# Substitutions in a nanobody against an ArsR-type domain-containing protein

A valine on one strand of the target offers a binder both a hydrophobic side chain to lean on and a backbone to pair with. Beside it lie a helix and two loop aspartates. The target is an HTH arsR-type domain-containing protein from a Chloroflexota bacterium, and the binder is a nanobody.

Target sequence: MADIALFGESAVRRQILRTFFARPGIVRHVRELARELGWSATIVGQELDRLERTGILTSERIGRARRYRIDEQSPIASEIRSLVQKTIGIEARIRDTIADLPGIDEAFLYGSYARGDERSTSDLDLFVIGPVDQELLSERLTEAERELGRDINVASYERGELERLRTEGDLFIEQVFDGARVPLISRQATT

Starting nanobody: EVQLQESGGGLVQAGGSLRLSCAASGRTSFIRRMGWFRQAPGKEREFVAEIRLHTEKIYYADSVKGRFTISRDNAKNTVYLQMNSLKPEDTAVYYCAARNLFNPFQYYWGQGTQVTVSS

Predicted starting complex, target first:
Amino acid sequence: MADIALFGESAVRRQILRTFFARPGIVRHVRELARELGWSATIVGQELDRLERTGILTSERIGRARRYRIDEQSPIASEIRSLVQKTIGIEARIRDTIADLPGIDEAFLYGSYARGDERSTSDLDLFVIGPVDQELLSERLTEAERELGRDINVASYERGELERLRTEGDLFIEQVFDGARVPLISRQATT
Amino acid sequence: EVQLQESGGGLVQAGGSLRLSCAASGRTSFIRRMGWFRQAPGKEREFVAEIRLHTEKIYYADSVKGRFTISRDNAKNTVYLQMNSLKPEDTAVYYCAARNLFNPFQYYWGQGTQVTVSS
Repeated sequence: MADIALFGESAVRRQILRTFFARPGIVRHVRELARELGWSATIVGQELDRLERTGILTSERIGRARRYRIDEQSPIASEIRSLVQKTIGIEARIRDTIADLPGIDEAFLYGSYARGDERSTSDLDLFVIGPVDQELLSERLTEAERELGRDINVASYERGELERLRTEGDLFIEQVFDGARVPLISRQATT
Repeated sequence: EVQLQESGGGLVQAGGSLRLSCAASGRTSFIRRMGWFRQAPGKEREFVAEIRLHTEKIYYADSVKGRFTISRDNAKNTVYLQMNSLKPEDTAVYYCAARNLFNPFQYYWGQGTQVTVSS
């Protein structure tokens, strides 16, 4: 609900904001972004123009193409970034917080966030696969919780343990893997 | 390996107050939530209040809003439940509950403390 109150009901607007605020220095033109998001170039172009008029994005012409980026000259750019990250940039922030931890083979969000029916105050459900050090993971997720203003719950399993639970028909594991999931980390297996 | 110890229960007349305490000990570094449930005779255990230790969000059951206050001691792993304007229907065993980061569906429970509110 807070994301709708702050950024409106436009799903394309939220997807655009999430893209540009995922990391520093992102630049996109209309057709490129439309292809990435699965929207028409007309719809994406209209939202980019609106975000430029409000001062959130800026653009420049290079040839006949307009390239959009965050308006870093805006006096409220850091405040907008914080709001986006706390409401709609959750995936990028969590990923960045844990990406350098050794032992994570896979990580994804599940539960209400992944289904798209969560409230802004709902917990975030994180699933981690791999032999990660729980003390290190706990410390990093404490940072993420404080920055996001949302609690994070973790289900953490080593791969062998997970495979055993799936074979035994564990109800929780079945529900997680039968449901919606939002990937955060997917590392190639070493052969 | 997390142990929860409640204290502060007792007998009180309707309209009175009690303060419950819950101290957590053992492996407490992963605890993210602490709170209170209660169970009256013949009824299921019901949620009362919870505090999220890292985001500081607080939640109450509708039946206790405005009368009960949950708080914590920042220097210790202790939470409190201040119960004001007590009613006979608040009579129950009150259980401290905690949940950790890595097992979001499993509660750690204390042994419970009896609260009896006489009319």

All structures and outcomes here are computed, and none has been checked by experiment. Residues are numbered sequentially along each chain, without an antibody numbering scheme. Each design is made from, and compared with, the best so far, called the parent.

1. With arginine in place of Asn103 in CDR3, engagement with the target likely fades. The asparagine only grazes the target's Val154, yet with arginine the nanobody cannot be placed reliably. So faint a contact does not explain the loss, and the parent stays.

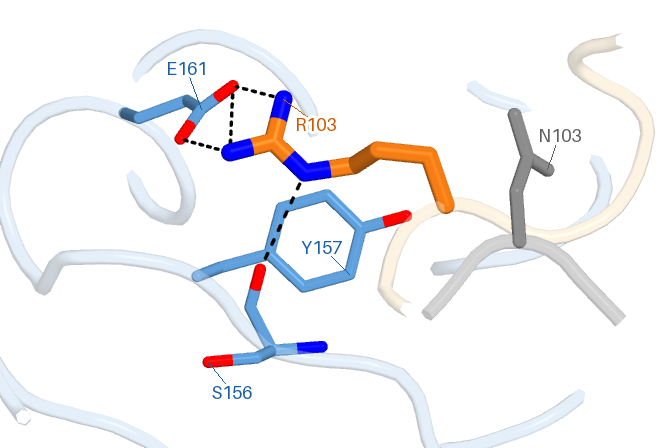
Arginine in place of Asn103 near the target's Ser156, Tyr157 and Glu161, with the old side chain gray, the new one orange and target residues blue. In every panel, a dashed line is a polar contact in that particular model; the discussion ignores those that don't recur across predictions.

2. Once asparagine stands in place of Pro104 in CDR3, the predicted interaction is about as strong as the parent's. Both residues rest against the target's Asn153. The new amide adds a hydrogen bond to it without evident benefit, and proline is kept.

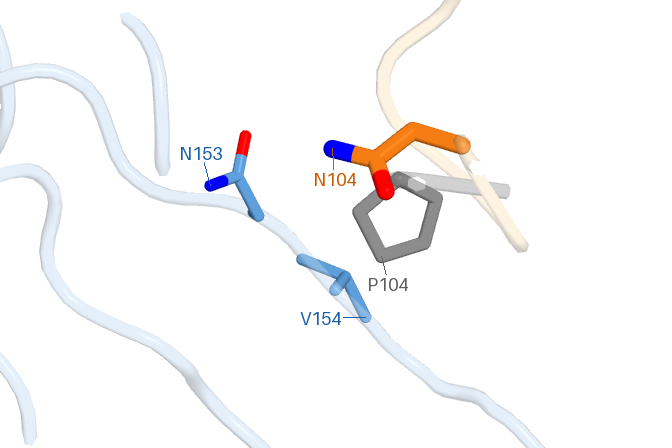
Asparagine in place of Pro104, with the target's Asn153 and Val154.

3. For glutamine in place of His54 in CDR2, the predicted change in binding is negligible. Histidine lies against the target's Thr142 and hydrogen-bonds to it and Glu145, whereas glutamine simply rests on Glu145. Those bonds therefore seem to contribute little. Histidine stays.

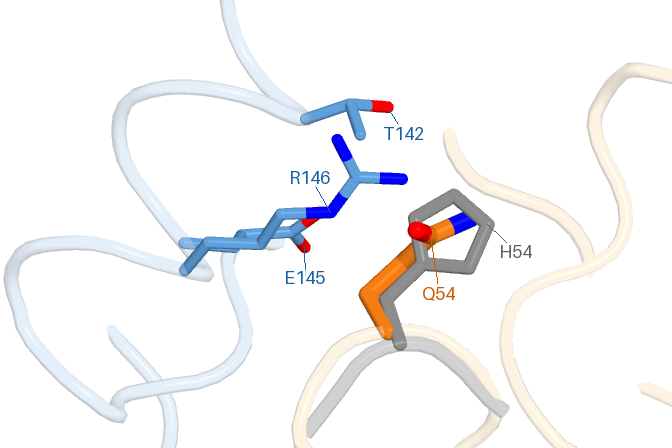
Glutamine in place of His54, with the target's Thr142, Glu145 and Arg146.

4. As for valine in place of Arg33 in CDR1, the nanobody ends up binding worse in the model. Arginine forms a salt bridge with the target's Asp123 and a hydrogen bond with Asn153. The short, uncharged valine makes no lasting contact, which may contribute to the loss, and it is dropped.

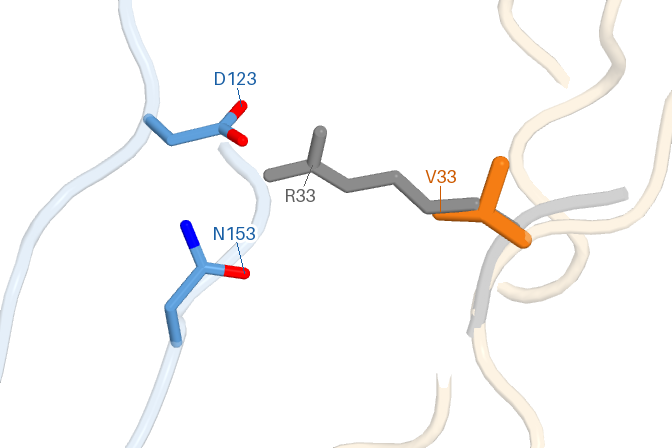
Valine in place of Arg33, with the target's Asp123 and Asn153.

5. Glycine in place of Arg33 is expected to leave affinity about intact. It too gives up arginine's contacts, but others appear: the binder's Arg27 forms a salt bridge with target Glu135, its Ser29 backbone bonds to target Ser138, and its Lys57 bonds to the backbone of target Thr121. Glycine's flexibility may allow a compensating adjustment that valine does not. The parent is unchanged.

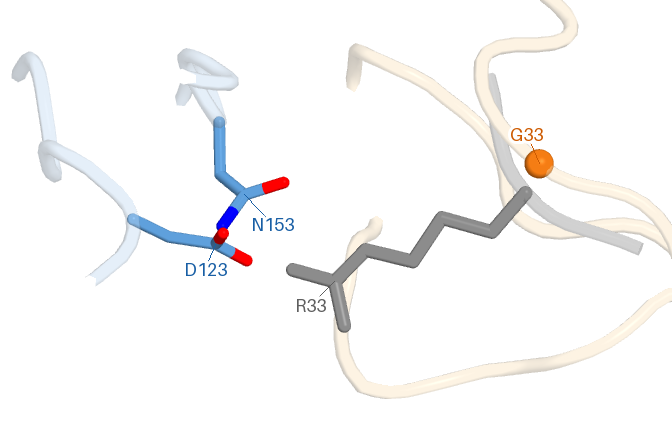
Glycine in place of Arg33, with the target's Asp123 and Asn153.

6. With methionine in place of Phe102 in CDR3, engagement likely fades sharply. The ring nestles among the target's Gln134, Leu137, Ser138 and Val154, between helix and strand, while the methionine design finds no dependable binding position. A flexible chain probably cannot fill this space as a broad, rigid ring does. Phenylalanine stays.

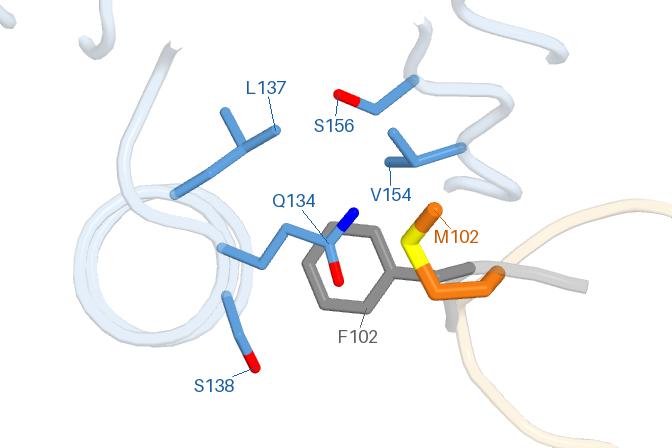
Methionine in place of Phe102, with the target's Gln134, Leu137, Ser138, Val154 and Ser156.

7. Once histidine stands in place of Arg52 in CDR2, the predicted interaction is severely undermined. Arginine forms salt bridges with the target's Asp123 and Asp151. Histidine, shorter and mostly neutral, presumably cannot do so, and the complex becomes uncertain. It is discarded.

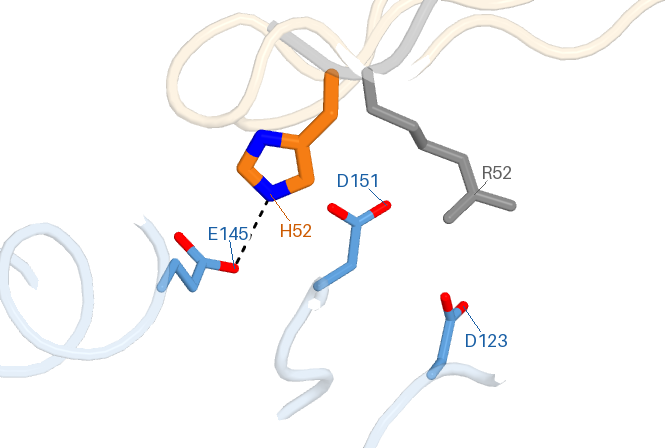
Histidine in place of Arg52, with the target's Asp123, Glu145 and Asp151.

8. For tyrosine in place of Arg33, the predicted change in binding is a large decrease. Arginine's links to the target's Asp123 and Asn153 give way to an unreliable model. Since glycine is tolerated here, the ring's bulk is a likelier cause than the missing charge. The parent stands.

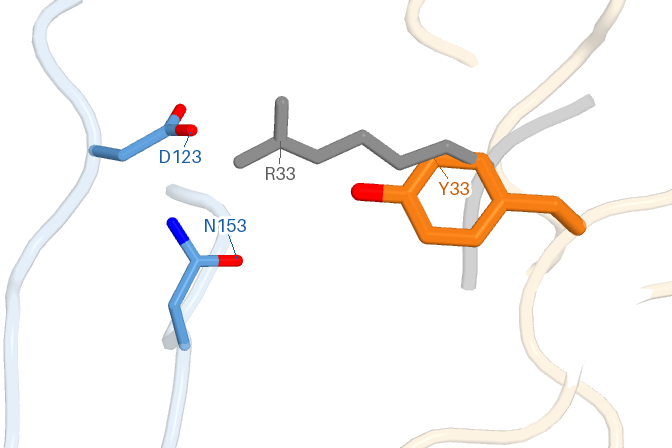
Tyrosine in place of Arg33, with the target's Asp123 and Asn153.

9. As for lysine in place of Arg52, the nanobody is predicted to bind far worse. The positive charge survives, but no trustworthy arrangement emerges. Spanning the target's Asp123 and Asp151 apparently takes the reach and forked shape of arginine's guanidinium group, so arginine remains.

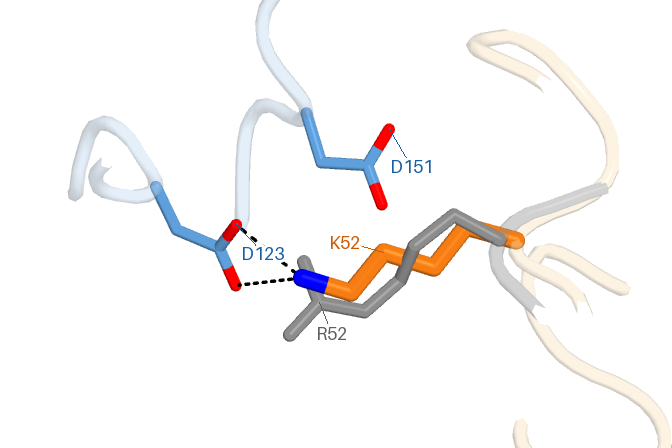
Lysine in place of Arg52, with the target's Asp123 and Asp151.

10. Tyrosine in place of Phe30 in CDR1, together with methionine in place of Arg52, is expected to lower affinity greatly. In the parent, the phenylalanine lies on the target's Gln134, Glu135 and Ser138 while the arginine holds the aspartates. The new design cannot be positioned with confidence and is dropped. Losing arginine could suffice to explain this, so tyrosine's own effect is unknown.

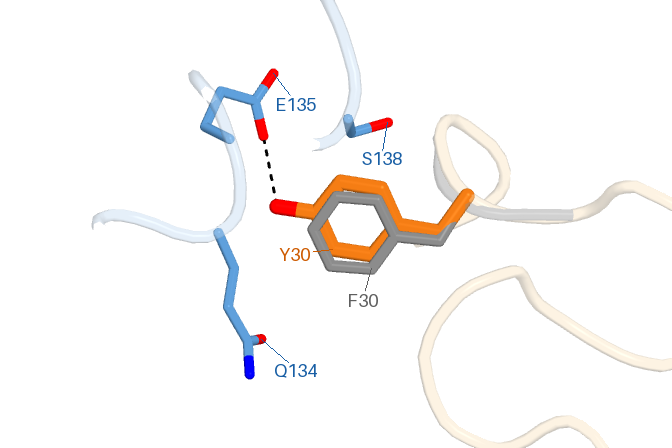
Tyrosine in place of Phe30, with the target's Gln134, Glu135 and Ser138.

11. With methionine in place of Leu101 and arginine in place of Asn103, both in CDR3, engagement likely intensifies greatly. Like leucine, methionine touches the target's Ser138, Leu141 and Val154 and pairs backbones with Val154. The arginine loses asparagine's light touch on that valine and finds no steady partner. Elsewhere, the binder's Arg32 settles against target Glu145, its Arg33 trades the bond to target Asn153 for a salt bridge with Asp151, and its Thr55 loses contact with target Glu145 and its bond to Asp151. These shifts do not clearly explain the gain. Arginine alone fares worse in design 1 and methionine is untested alone, so credit goes to the pair, and this design becomes the parent.

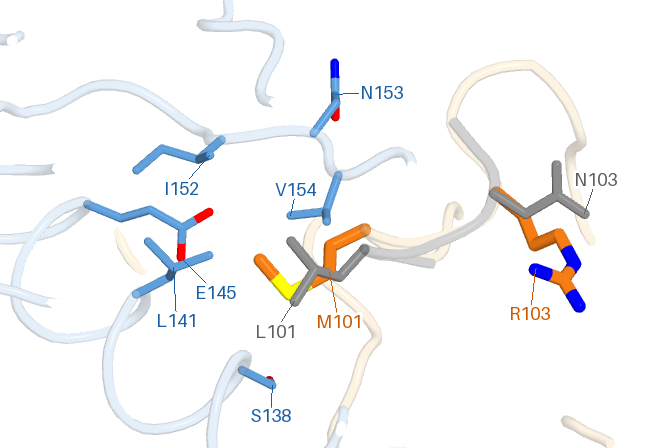
Methionine in place of Leu101 and arginine in place of Asn103, with the target's Ser138, Leu141, Glu145, Ile152, Asn153 and Val154.

12. Once isoleucine stands in place of His54, the predicted interaction is strengthened. In this parent histidine merely rests on the target's Thr142, whereas isoleucine also reaches Glu145 and Arg146. Its branched hydrocarbon plausibly suits the carbon portions of these polar helix residues. Although the binder's Met101 loses its packing against target Val154, isoleucine is carried forward.

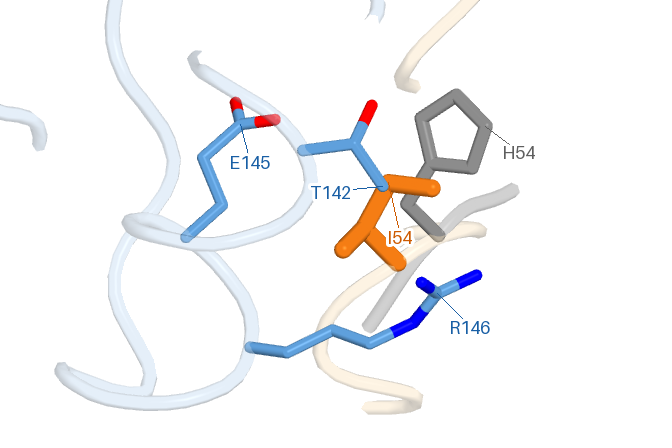
Isoleucine in place of His54, with the target's Thr142, Glu145 and Arg146.

13. For valine in place of Arg33, tried now on this parent, the predicted change in binding is essentially none. The salt bridge to the target's Asp123 goes, and valine only brushes Asp151. The contrast with design 4 suggests that the revised interface depends less on this arginine, which is nonetheless kept.

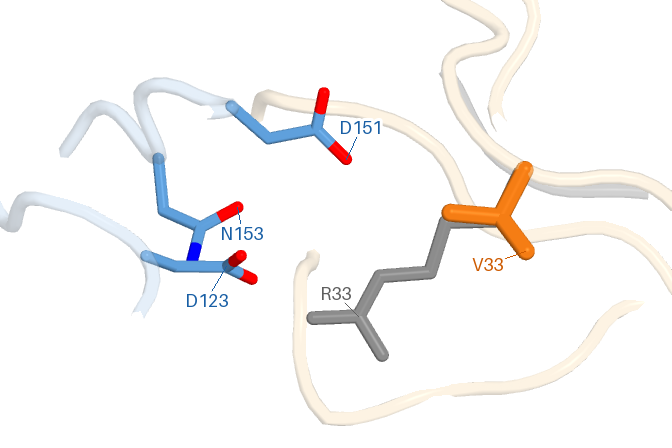
Valine in place of Arg33, with the target's Asp123, Asp151 and Asn153.

14. As for tyrosine in place of Asn100 in CDR3, the nanobody ends up binding better in the model. Neither residue holds a contact with the target, so the effect is probably indirect, perhaps through loop shape. The binder's Arg52 and Thr55 close against target Asp151, with Thr55 regaining its hydrogen bond, while the binder's Pro104 leaves target Asn153. Tyrosine joins the parent.

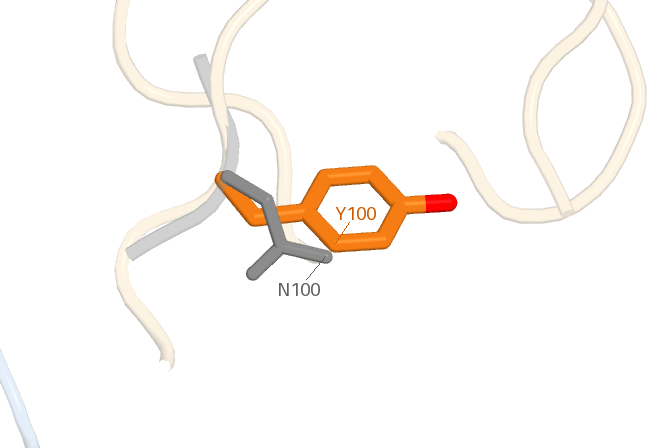
Tyrosine in place of Asn100, with no target residue near enough to be drawn.

15. Glycine in place of Ser29 in CDR1 is expected to leave affinity much as it is. The serine's hydrogen bond to the target's Glu135 disappears, but the backbone bond to target Ser138 persists. The hydroxyl seems dispensable, and the parent stays as it is.

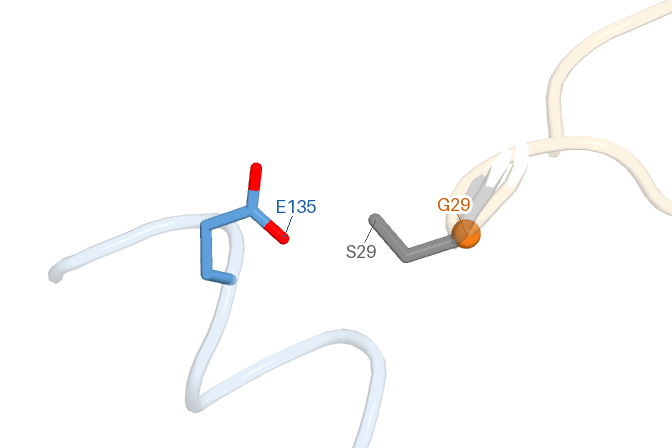
Glycine in place of Ser29, with the target's Glu135.

The best overall is design 14, which carries Ile54, Tyr100, Met101 and Arg103. It is predicted to bind far better than the starting nanobody, through a confidently modelled interface.

Final nanobody: EVQLQESGGGLVQAGGSLRLSCAASGRTSFIRRMGWFRQAPGKEREFVAEIRLITEKIYYADSVKGRFTISRDNAKNTVYLQMNSLKPEDTAVYYCAARYMFRPFQYYWGQGTQVTVSS

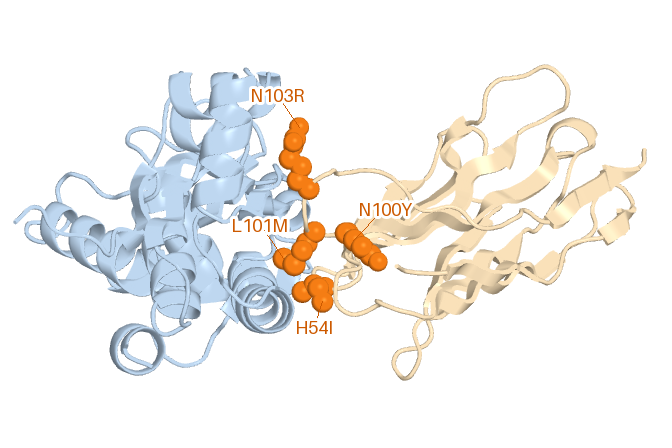
The whole final complex, with the target pale blue, the binder pale orange and the side chains that differ from the start as orange spheres.

Against this target, the predictions favor a binder with arginine at 52 to span the target's Asp123 and Asp151, and phenylalanine at 102 to sit between helix and strand. They favor hydrophobic isoleucine over histidine at 54, against the helix, and tyrosine at 100, away from direct contact. Methionine at 101 and arginine at 103 are favored together. In the final model both pair backbones with the target's Val154, and the arginine now also lies against the target's Ala155 and Phe172 and hydrogen-bonds to Tyr157. The binder's Phe30 and Arg32 hold the helix in both the starting and final models, though neither is tested alone.

The predictions tolerate glycine at binder position 29 and asparagine at 104, while the cost of a small residue at 33 depends on the residue and the parent. They argue against tyrosine at 33, methionine at 102, arginine at 103 without its partner substitution, and replacing Arg52, even with lysine.